# Mutating an antibody against ThiS

The target is thiamine biosynthesis protein ThiS from Succinivibrionaceae.

Target sequence: MQIIYNHETVEVPEGQTLKDFLAARGVATYGCAAACNEEIIPKTMWESFTLKEGMKLDVFSLVAGG

Starting antibody Fv, with heavy and light chains each numbered sequentially: VH: QVQLVQSGAEVKKPGASVKVSCKGSGYSIKKSVIHWVRQAPGQRLEWIGEILPSFGPAYYNQKFKGRVTLTVDISASTAYMELSSLRSEDTAVYYCARLQLSEDFHFYLDVWGQGTLVTVSS VL: DVVMTQSPLSLPVTPGEPASISCRSSQSELDEDEDHDLNWYLQKPGQSPQLLIYGISDRASGVPDRFSGSGSGTDFTLKISRVEAEDVGVYYCMQTSDSAYTFGQGTKVEIK

Structure prediction before any mutation:
Amino acid sequence: MQIIYNHETVEVPEGQTLKDFLAARGVATYGCAAACNEEIIPKTMWESFTLKEGMKLDVFSLVAGG
Amino acid sequence: QVQLVQSGAEVKKPGASVKVSCKGSGYSIKKSVIHWVRQAPGQRLEWIGEILPSFGPAYYNQKFKGRVTLTVDISASTAYMELSSLRSEDTAVYYCARLQLSEDFHFYLDVWGQGTLVTVSS
Amino acid sequence: DVVMTQSPLSLPVTPGEPASISCRSSQSELDEDEDHDLNWYLQKPGQSPQLLIYGISDRASGVPDRFSGSGSGTDFTLKISRVEAEDVGVYYCMQTSDSAYTFGQGTKVEIK
């Protein structure tokens, strides 16, 4: 199935959780936040939050520097 | 101007269920996670669970072992907490609260309901 | 599961004097891939909790600057530089982690 990850269409396994999606892409989970369809997903739910076809996933991170 | 207004106090017998409502105003309820927290007399605050309004999944403190159900009626701007198989230890003030995310990605509960006293006695 | 331990549990203070409340997380080692954060709430007598501090040290809107938070790792502190009568109540820390939201036992601050 496909989702829109940070403005890019990507292919994901059906039933993949948000936590497993980020882990498969080597994204560190500390220092970031995630929203699906503009709704903030608290980190306590990342392990159980299942991605679905056509979702817009935005992952935000603090970048060192200024 | 953002408010969470809860339903009134309830008295229940052991084994019954209670459903507490939490009506949001001054903001769009579908945009914010709602938490539920309780406080037994003289005890600490205890986290019950949280619910995503639009997607519908809730995440629960395992202590409640499937006795709690959280729901949201977006059209009524109201969140609900139902607790079943009540025991005397469930006597507490139950609060709803709104989760917010800061620009630096800190989560916090910024607006709390006034609390709903649930008394469980035989 | 994380346990949050506050000290002291009861804190009688003289108005105008400083107060300090400690909060310690049972998470004895920081996992470099794990986030956690610390907030402080005040519950005044007969009221629901209200946010004081989020992100360890950031004051919520409308909170006077006599309140300050600090800490790192497993040890966190809330300080009141000069206690006023309106500051009485129970202070709770709350840790947010990837798996739970955990409150401390509360510290009851009262005027002696």

All structures here are computed, and each change in binding reflects how a prediction model rates the variant's interface, with nothing measured.

## Trial 1: heavy P53K + light E32W

Predicted affinity decreases. Heavy Lys53 gains a backbone hydrogen bond to target Glu39, which the proline only grazed, while light Trp32 gives up the glutamate's faint contact with target Tyr30. Light Asp33 also loses its backbone hydrogen bond to target Thr29, and heavy Phe55 slips off target Ile41. These losses may outweigh the new bond, though neither mutation can be blamed alone.

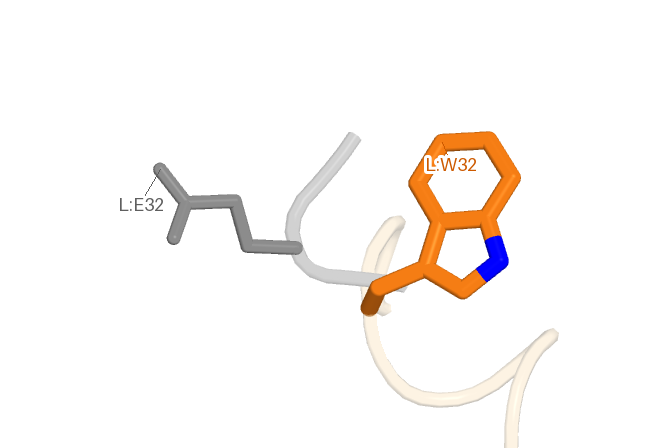
Light E32W, with no target residue near enough to draw; close-ups show old side chains in gray, new ones in orange and target residues in blue. Only one of the repeated predictions is pictured each time, with dashes for its possible hydrogen bonds; a bond that most other predictions lack is treated as absent in the text.

## Trial 2: heavy P53T

This mutation increases predicted affinity and joins the parent sequence, the design on which later trials build. Thr53, in CDR-H2, makes a backbone hydrogen bond to target Glu39. Proline has no amide hydrogen to donate, so replacing it plausibly allows that bond. Lysine forms it too, so the earlier decrease may stem from its long side chain or the accompanying tryptophan.

Heavy Lys31 now lies against target Glu38 and Glu39, and heavy Leu99 against target Pro42. In exchange, heavy Leu52 leaves target Ile41, and heavy Ser54 drops one hydrogen bond to Glu39.

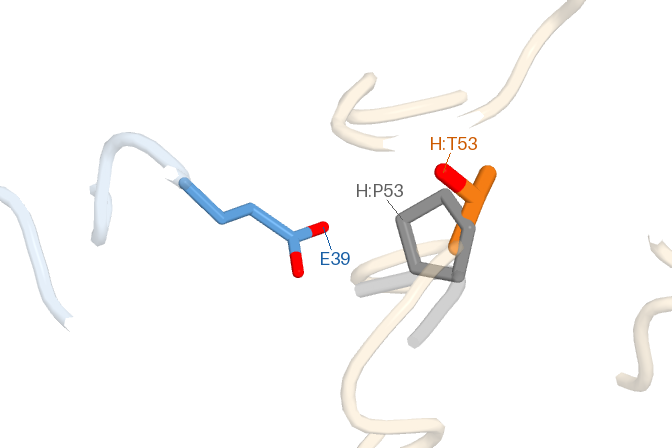
Heavy P53T beside target Glu39.

## Trial 3: heavy D104G + heavy F105L

Predicted affinity increases, and both CDR-H3 mutations are kept. Leu105 retains the phenylalanine's contacts with target Cys32, Phe60, Ser61 and Leu62, losing only Ala33, so this largely hydrophobic patch seems not to need a ring. Position 104 only brushes target Leu62 before and after, but glycine may let the loop settle more easily.

Elsewhere, the backbones of light Asp98 and target Thr44 form a hydrogen bond, and heavy Leu52 leaves target Glu39. The two mutations' contributions cannot be separated.

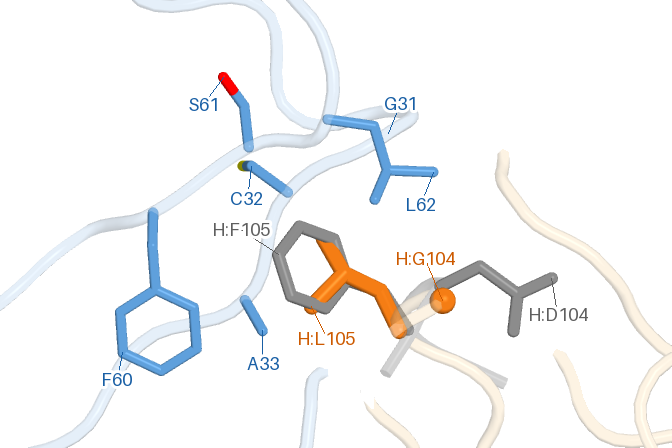
Heavy D104G + heavy F105L with target Cys32, Ala33, Phe60, Ser61 and Leu62.

## Trial 4: heavy Y59T + light D35H

The pair decreases predicted affinity. In the parent sequence, light Asp35 of CDR-L1 rests on target Tyr30, hydrogen-bonds to the backbone of Gly31 and forms a salt bridge with Lys43. Histidine lacks the negative charge and keeps none of these. Heavy Thr59 still reaches target Met45 but no longer Thr44, and light Asp98 loses hold of target Lys43 and Thr44. Losing the aspartate is a plausible cause, although the threonine may contribute.

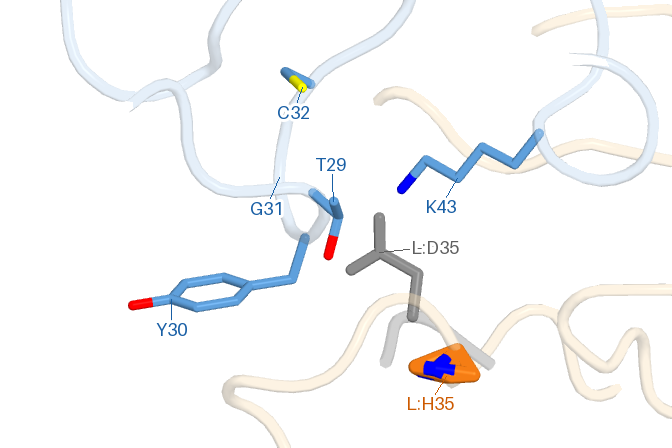
Light D35H near target Tyr30, Gly31 and Lys43.

## Trial 5: heavy K31G + light H36T

Predicted affinity holds about steady, and the parent sequence stays. Glycine at heavy 31, in CDR-H1, removes a salt bridge to target Glu38 and most of the packing there and on Glu39. Light position 36 has no stable target contact either way. The salt bridge may be worth little, or new contacts from heavy Leu52 and Ser54 to target Glu39 may compensate.

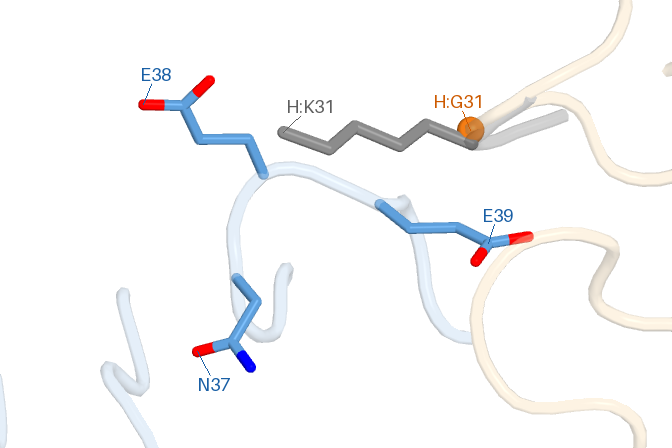
Heavy K31G facing target Asn37, Glu38 and Glu39.

## Trial 6: heavy F55N + heavy L101Y

A large decrease in predicted affinity follows. Heavy Phe55 of CDR-H2 nestles among target Cys36, Asn37, Glu39, Ile41, Phe49 and Met55, whereas the small, polar asparagine finds no lasting contact. In CDR-H3, Tyr101 keeps the leucine's contact with target Ile40 but loses Phe60. Vacating the hydrophobic site around heavy Phe55 is probably the greater cost, though this trial does not isolate it.

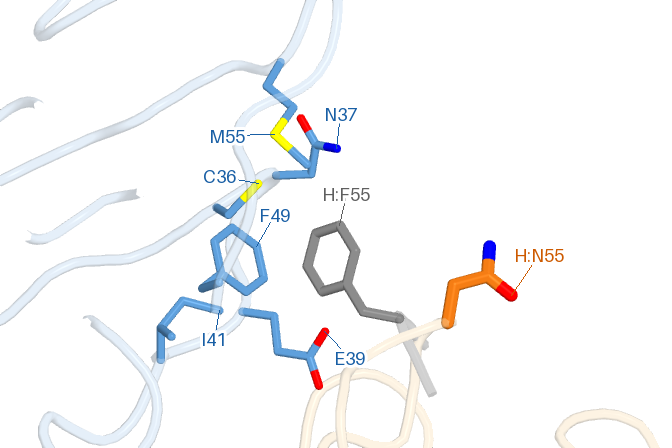
Heavy F55N amid target Cys36, Asn37, Glu39, Ile41, Phe49 and Met55.

## Trial 7: heavy L52N + heavy T53H

Predicted affinity decreases sharply. Heavy Leu52 covers target Pro42, Met45 and Phe49, and asparagine trades that nonpolar packing for a hydrogen bond to Glu39. Heavy His53 loses the threonine's backbone bond to the same glutamate. The backbone bond from heavy Ser54 and the salt bridge from heavy Lys31 go too. Histidine still has an amide hydrogen, so these losses suggest that the pair shifts CDR-H2.

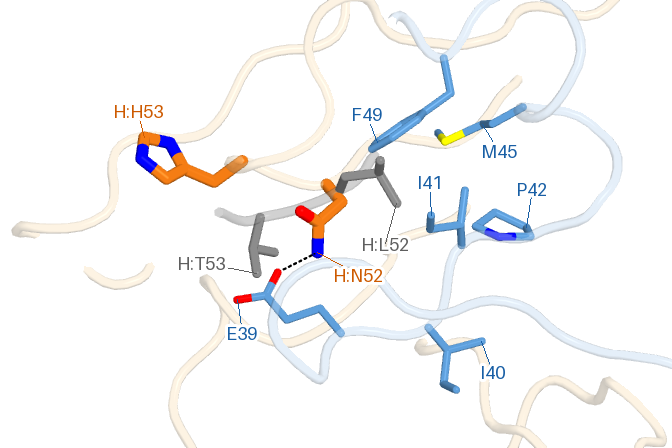
Heavy L52N + heavy T53H with target Glu39, Pro42, Met45 and Phe49.

## Trial 8: heavy K31R + heavy S32N

There is little change in predicted affinity, and neither mutation is kept. Heavy Arg31 lies against target Glu38 and Glu39 as lysine does, but without the salt bridge. Heavy position 32 only skims Glu39 as serine or asparagine. With no new contacts to compensate, the salt bridge looks dispensable.

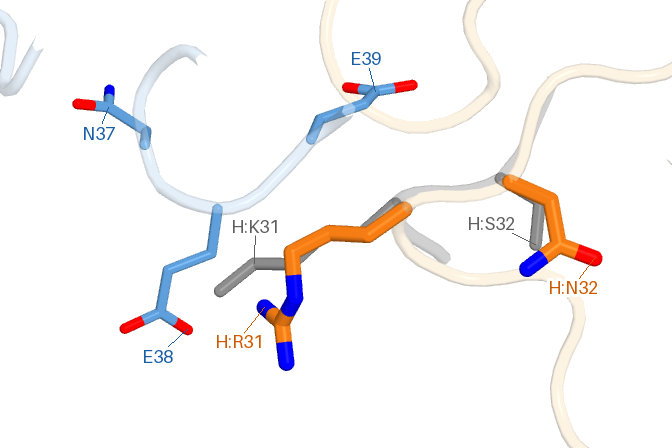
Heavy K31R + heavy S32N beside target Asn37, Glu38 and Glu39.

## Trial 9: heavy K31G + light S99T

Predicted affinity is essentially unchanged, so the parent sequence stands. Heavy Gly31 again lets go of target Glu38 while heavy Leu52 and Ser54 gain contacts with Glu39. Light position 99, in CDR-L3, stays at the fringe of target Thr44, where an extra methyl group seems to add nothing.

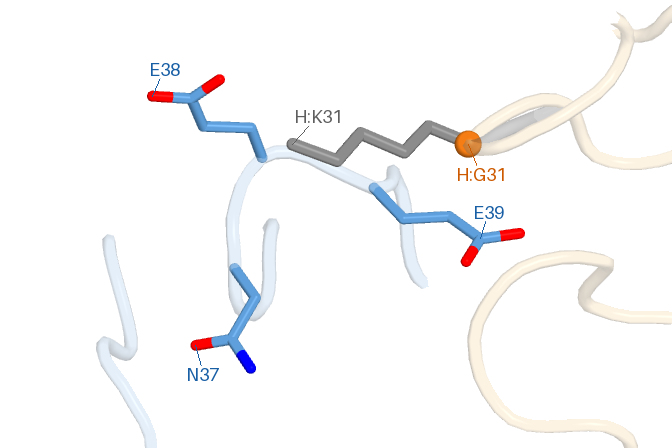
Heavy K31G with target Asn37, Glu38 and Glu39.

## Trial 10: light D35G + light Y101L

Together these decrease predicted affinity. Light Gly35 has no side chain to engage target Tyr30, Gly31 or Lys43, and light Leu101 loses the tyrosine's packing against target Thr44. Light Asp98 also leaves target Lys43. Both trials that replace light Asp35 fare worse, but both also remove a contact with Thr44, so either loss could matter.

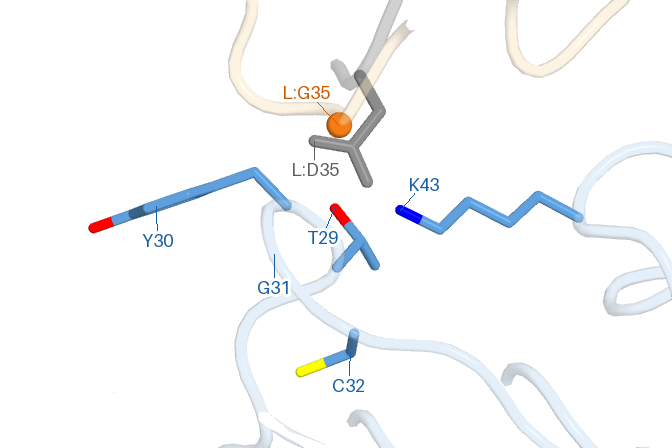
Light D35G near target Tyr30, Gly31 and Lys43.

## Trial 11: heavy P57D + heavy F107Y

Predicted affinity increases, and both mutations enter the parent sequence. In CDR-H2, Pro57 only grazed target Met45, while Asp57 rests against Phe49. In CDR-H3, the ring at 107 moves its contact from target Ile40 to Pro42. Heavy Ser54 regains a hydrogen bond to target Glu39, and light Asp98 loses its backbone bond to target Thr44.

Aromatic rings often stack well on proline, which may help here. Neither new residue hydrogen-bonds to the target, and the credit could belong to either.

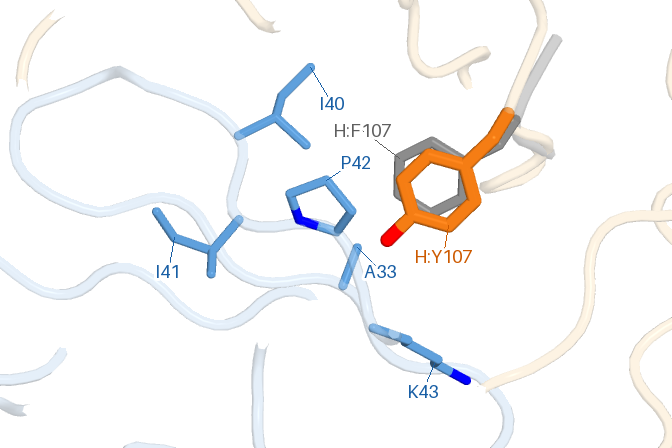
Heavy F107Y beside target Ile40 and Pro42.

## Trial 12: heavy D57I + heavy Q100L

Predicted affinity stays about level, and the pair is set aside. Heavy Ile57 touches target Met45 as well as Phe49, while heavy Leu100 loses the glutamine's slight contact with target Ile40. Heavy Phe55 also leaves target Ile41, which may offset the added hydrophobic packing.

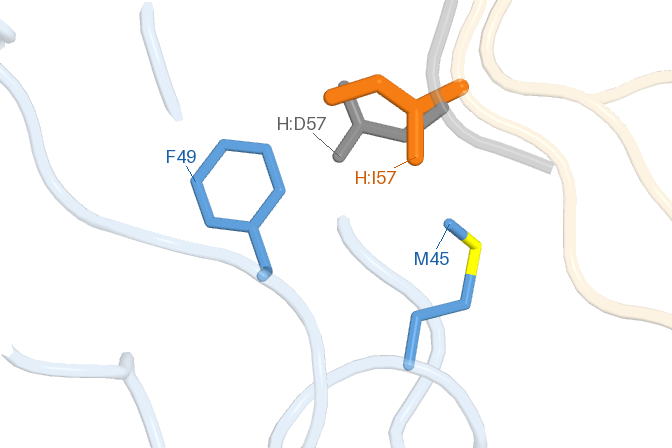
Heavy D57I against target Met45 and Phe49.

## Trial 13: heavy K31G + heavy S32D

The variant roughly matches the parent sequence in predicted affinity and is not adopted. Heavy Gly31 gives up the packing and salt bridge at target Glu38, this time with no gains elsewhere. Heavy Asp32, like serine, hardly reaches target Glu39, which may explain why its negative charge is tolerated.

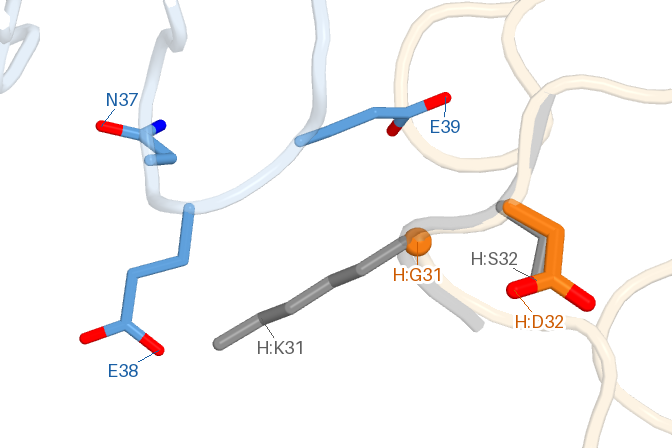
Heavy K31G + heavy S32D near target Asn37, Glu38 and Glu39.

## Trial 14: heavy S32N + heavy Y59M

Predicted affinity hardly moves, leaving the parent sequence in place. Heavy Asn32 remains marginal to target Glu39. Heavy Met59 keeps the tyrosine's contact with target Met45 and loses Thr44, but light Asp98 recovers its backbone bond to that threonine. Heavy Thr59 lost the same packing in trial 4, which hints that light D35H was the costlier mutation there.

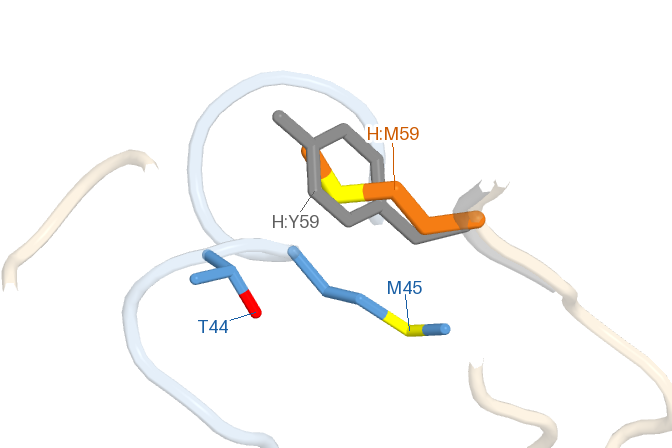
Heavy Y59M with target Thr44 and Met45.

## Trial 15: heavy V33P + heavy D57N

No clear change in predicted affinity results, and neither mutation is carried forward. Heavy Pro33 keeps the valine's contact with target Ile40 and swaps Pro42 for Glu39. Heavy Asn57 loosens the packing on target Phe49. Meanwhile, heavy Lys31 gains a backbone bond to target Ile40, and heavy Leu52 adds contacts with target Glu39 and Ile41, so gains and losses may cancel.

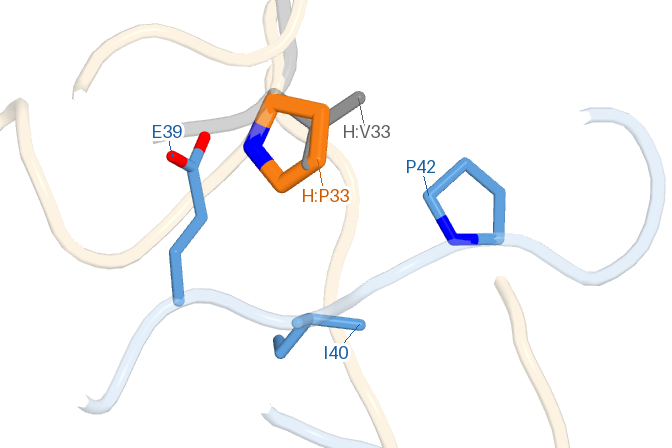
Heavy V33P beside target Glu39, Ile40 and Pro42.

## The final design

The best design comes from trial 11 and carries heavy P53T + P57D + D104G + F105L + F107Y, with the light chain unchanged. Its predicted affinity is far higher than the starting antibody's, and its interface is modelled with confidence.

Final sequence: VH: QVQLVQSGAEVKKPGASVKVSCKGSGYSIKKSVIHWVRQAPGQRLEWIGEILTSFGDAYYNQKFKGRVTLTVDISASTAYMELSSLRSEDTAVYYCARLQLSEGLHYYLDVWGQGTLVTVSS VL: DVVMTQSPLSLPVTPGEPASISCRSSQSELDEDEDHDLNWYLQKPGQSPQLLIYGISDRASGVPDRFSGSGSGTDFTLKISRVEAEDVGVYYCMQTSDSAYTFGQGTKVEIK

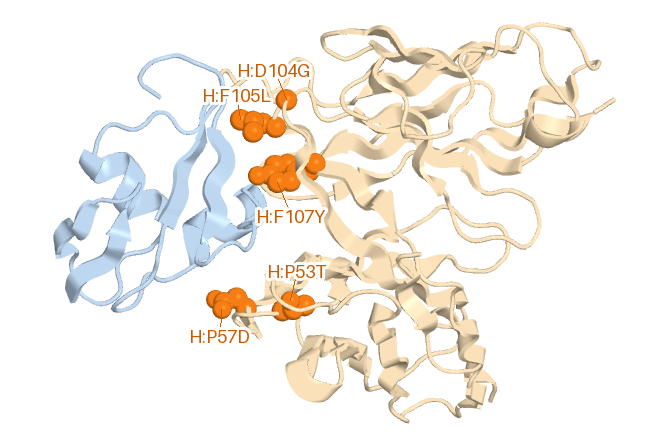
The final complex, with the target in pale blue, the antibody in pale orange and mutated side chains as orange spheres.

## What ThiS wants from a binder

The predictions favor hydrophobic side chains in CDR-H2: heavy Phe55 against target Ile41, Phe49 and Met55, and heavy Leu52 over target Pro42, Met45 and Phe49. They also favor backbone hydrogen bonds from heavy 53 and 54 to target Glu39. Threonine at 53 is the only gain traced to a single mutation.

In CDR-H3, they favor heavy Leu105 on the patch around target Cys32 and Leu62, paired with heavy Gly104. Heavy Tyr107 on target Pro42 is favored together with heavy Asp57. Heavy Glu50 and light Tyr101 supply hydrogen bonds to target Thr44, though Glu50 is never varied.

Heavy positions 31, 32 and 57 accept several kinds of side chain. The changes to avoid, each seen only within a pair, are small polar residues at heavy 52 or 55 and replacement of light Asp35 or Tyr101. The case for Asp35 is less certain, since it is not among the final model's main contacts.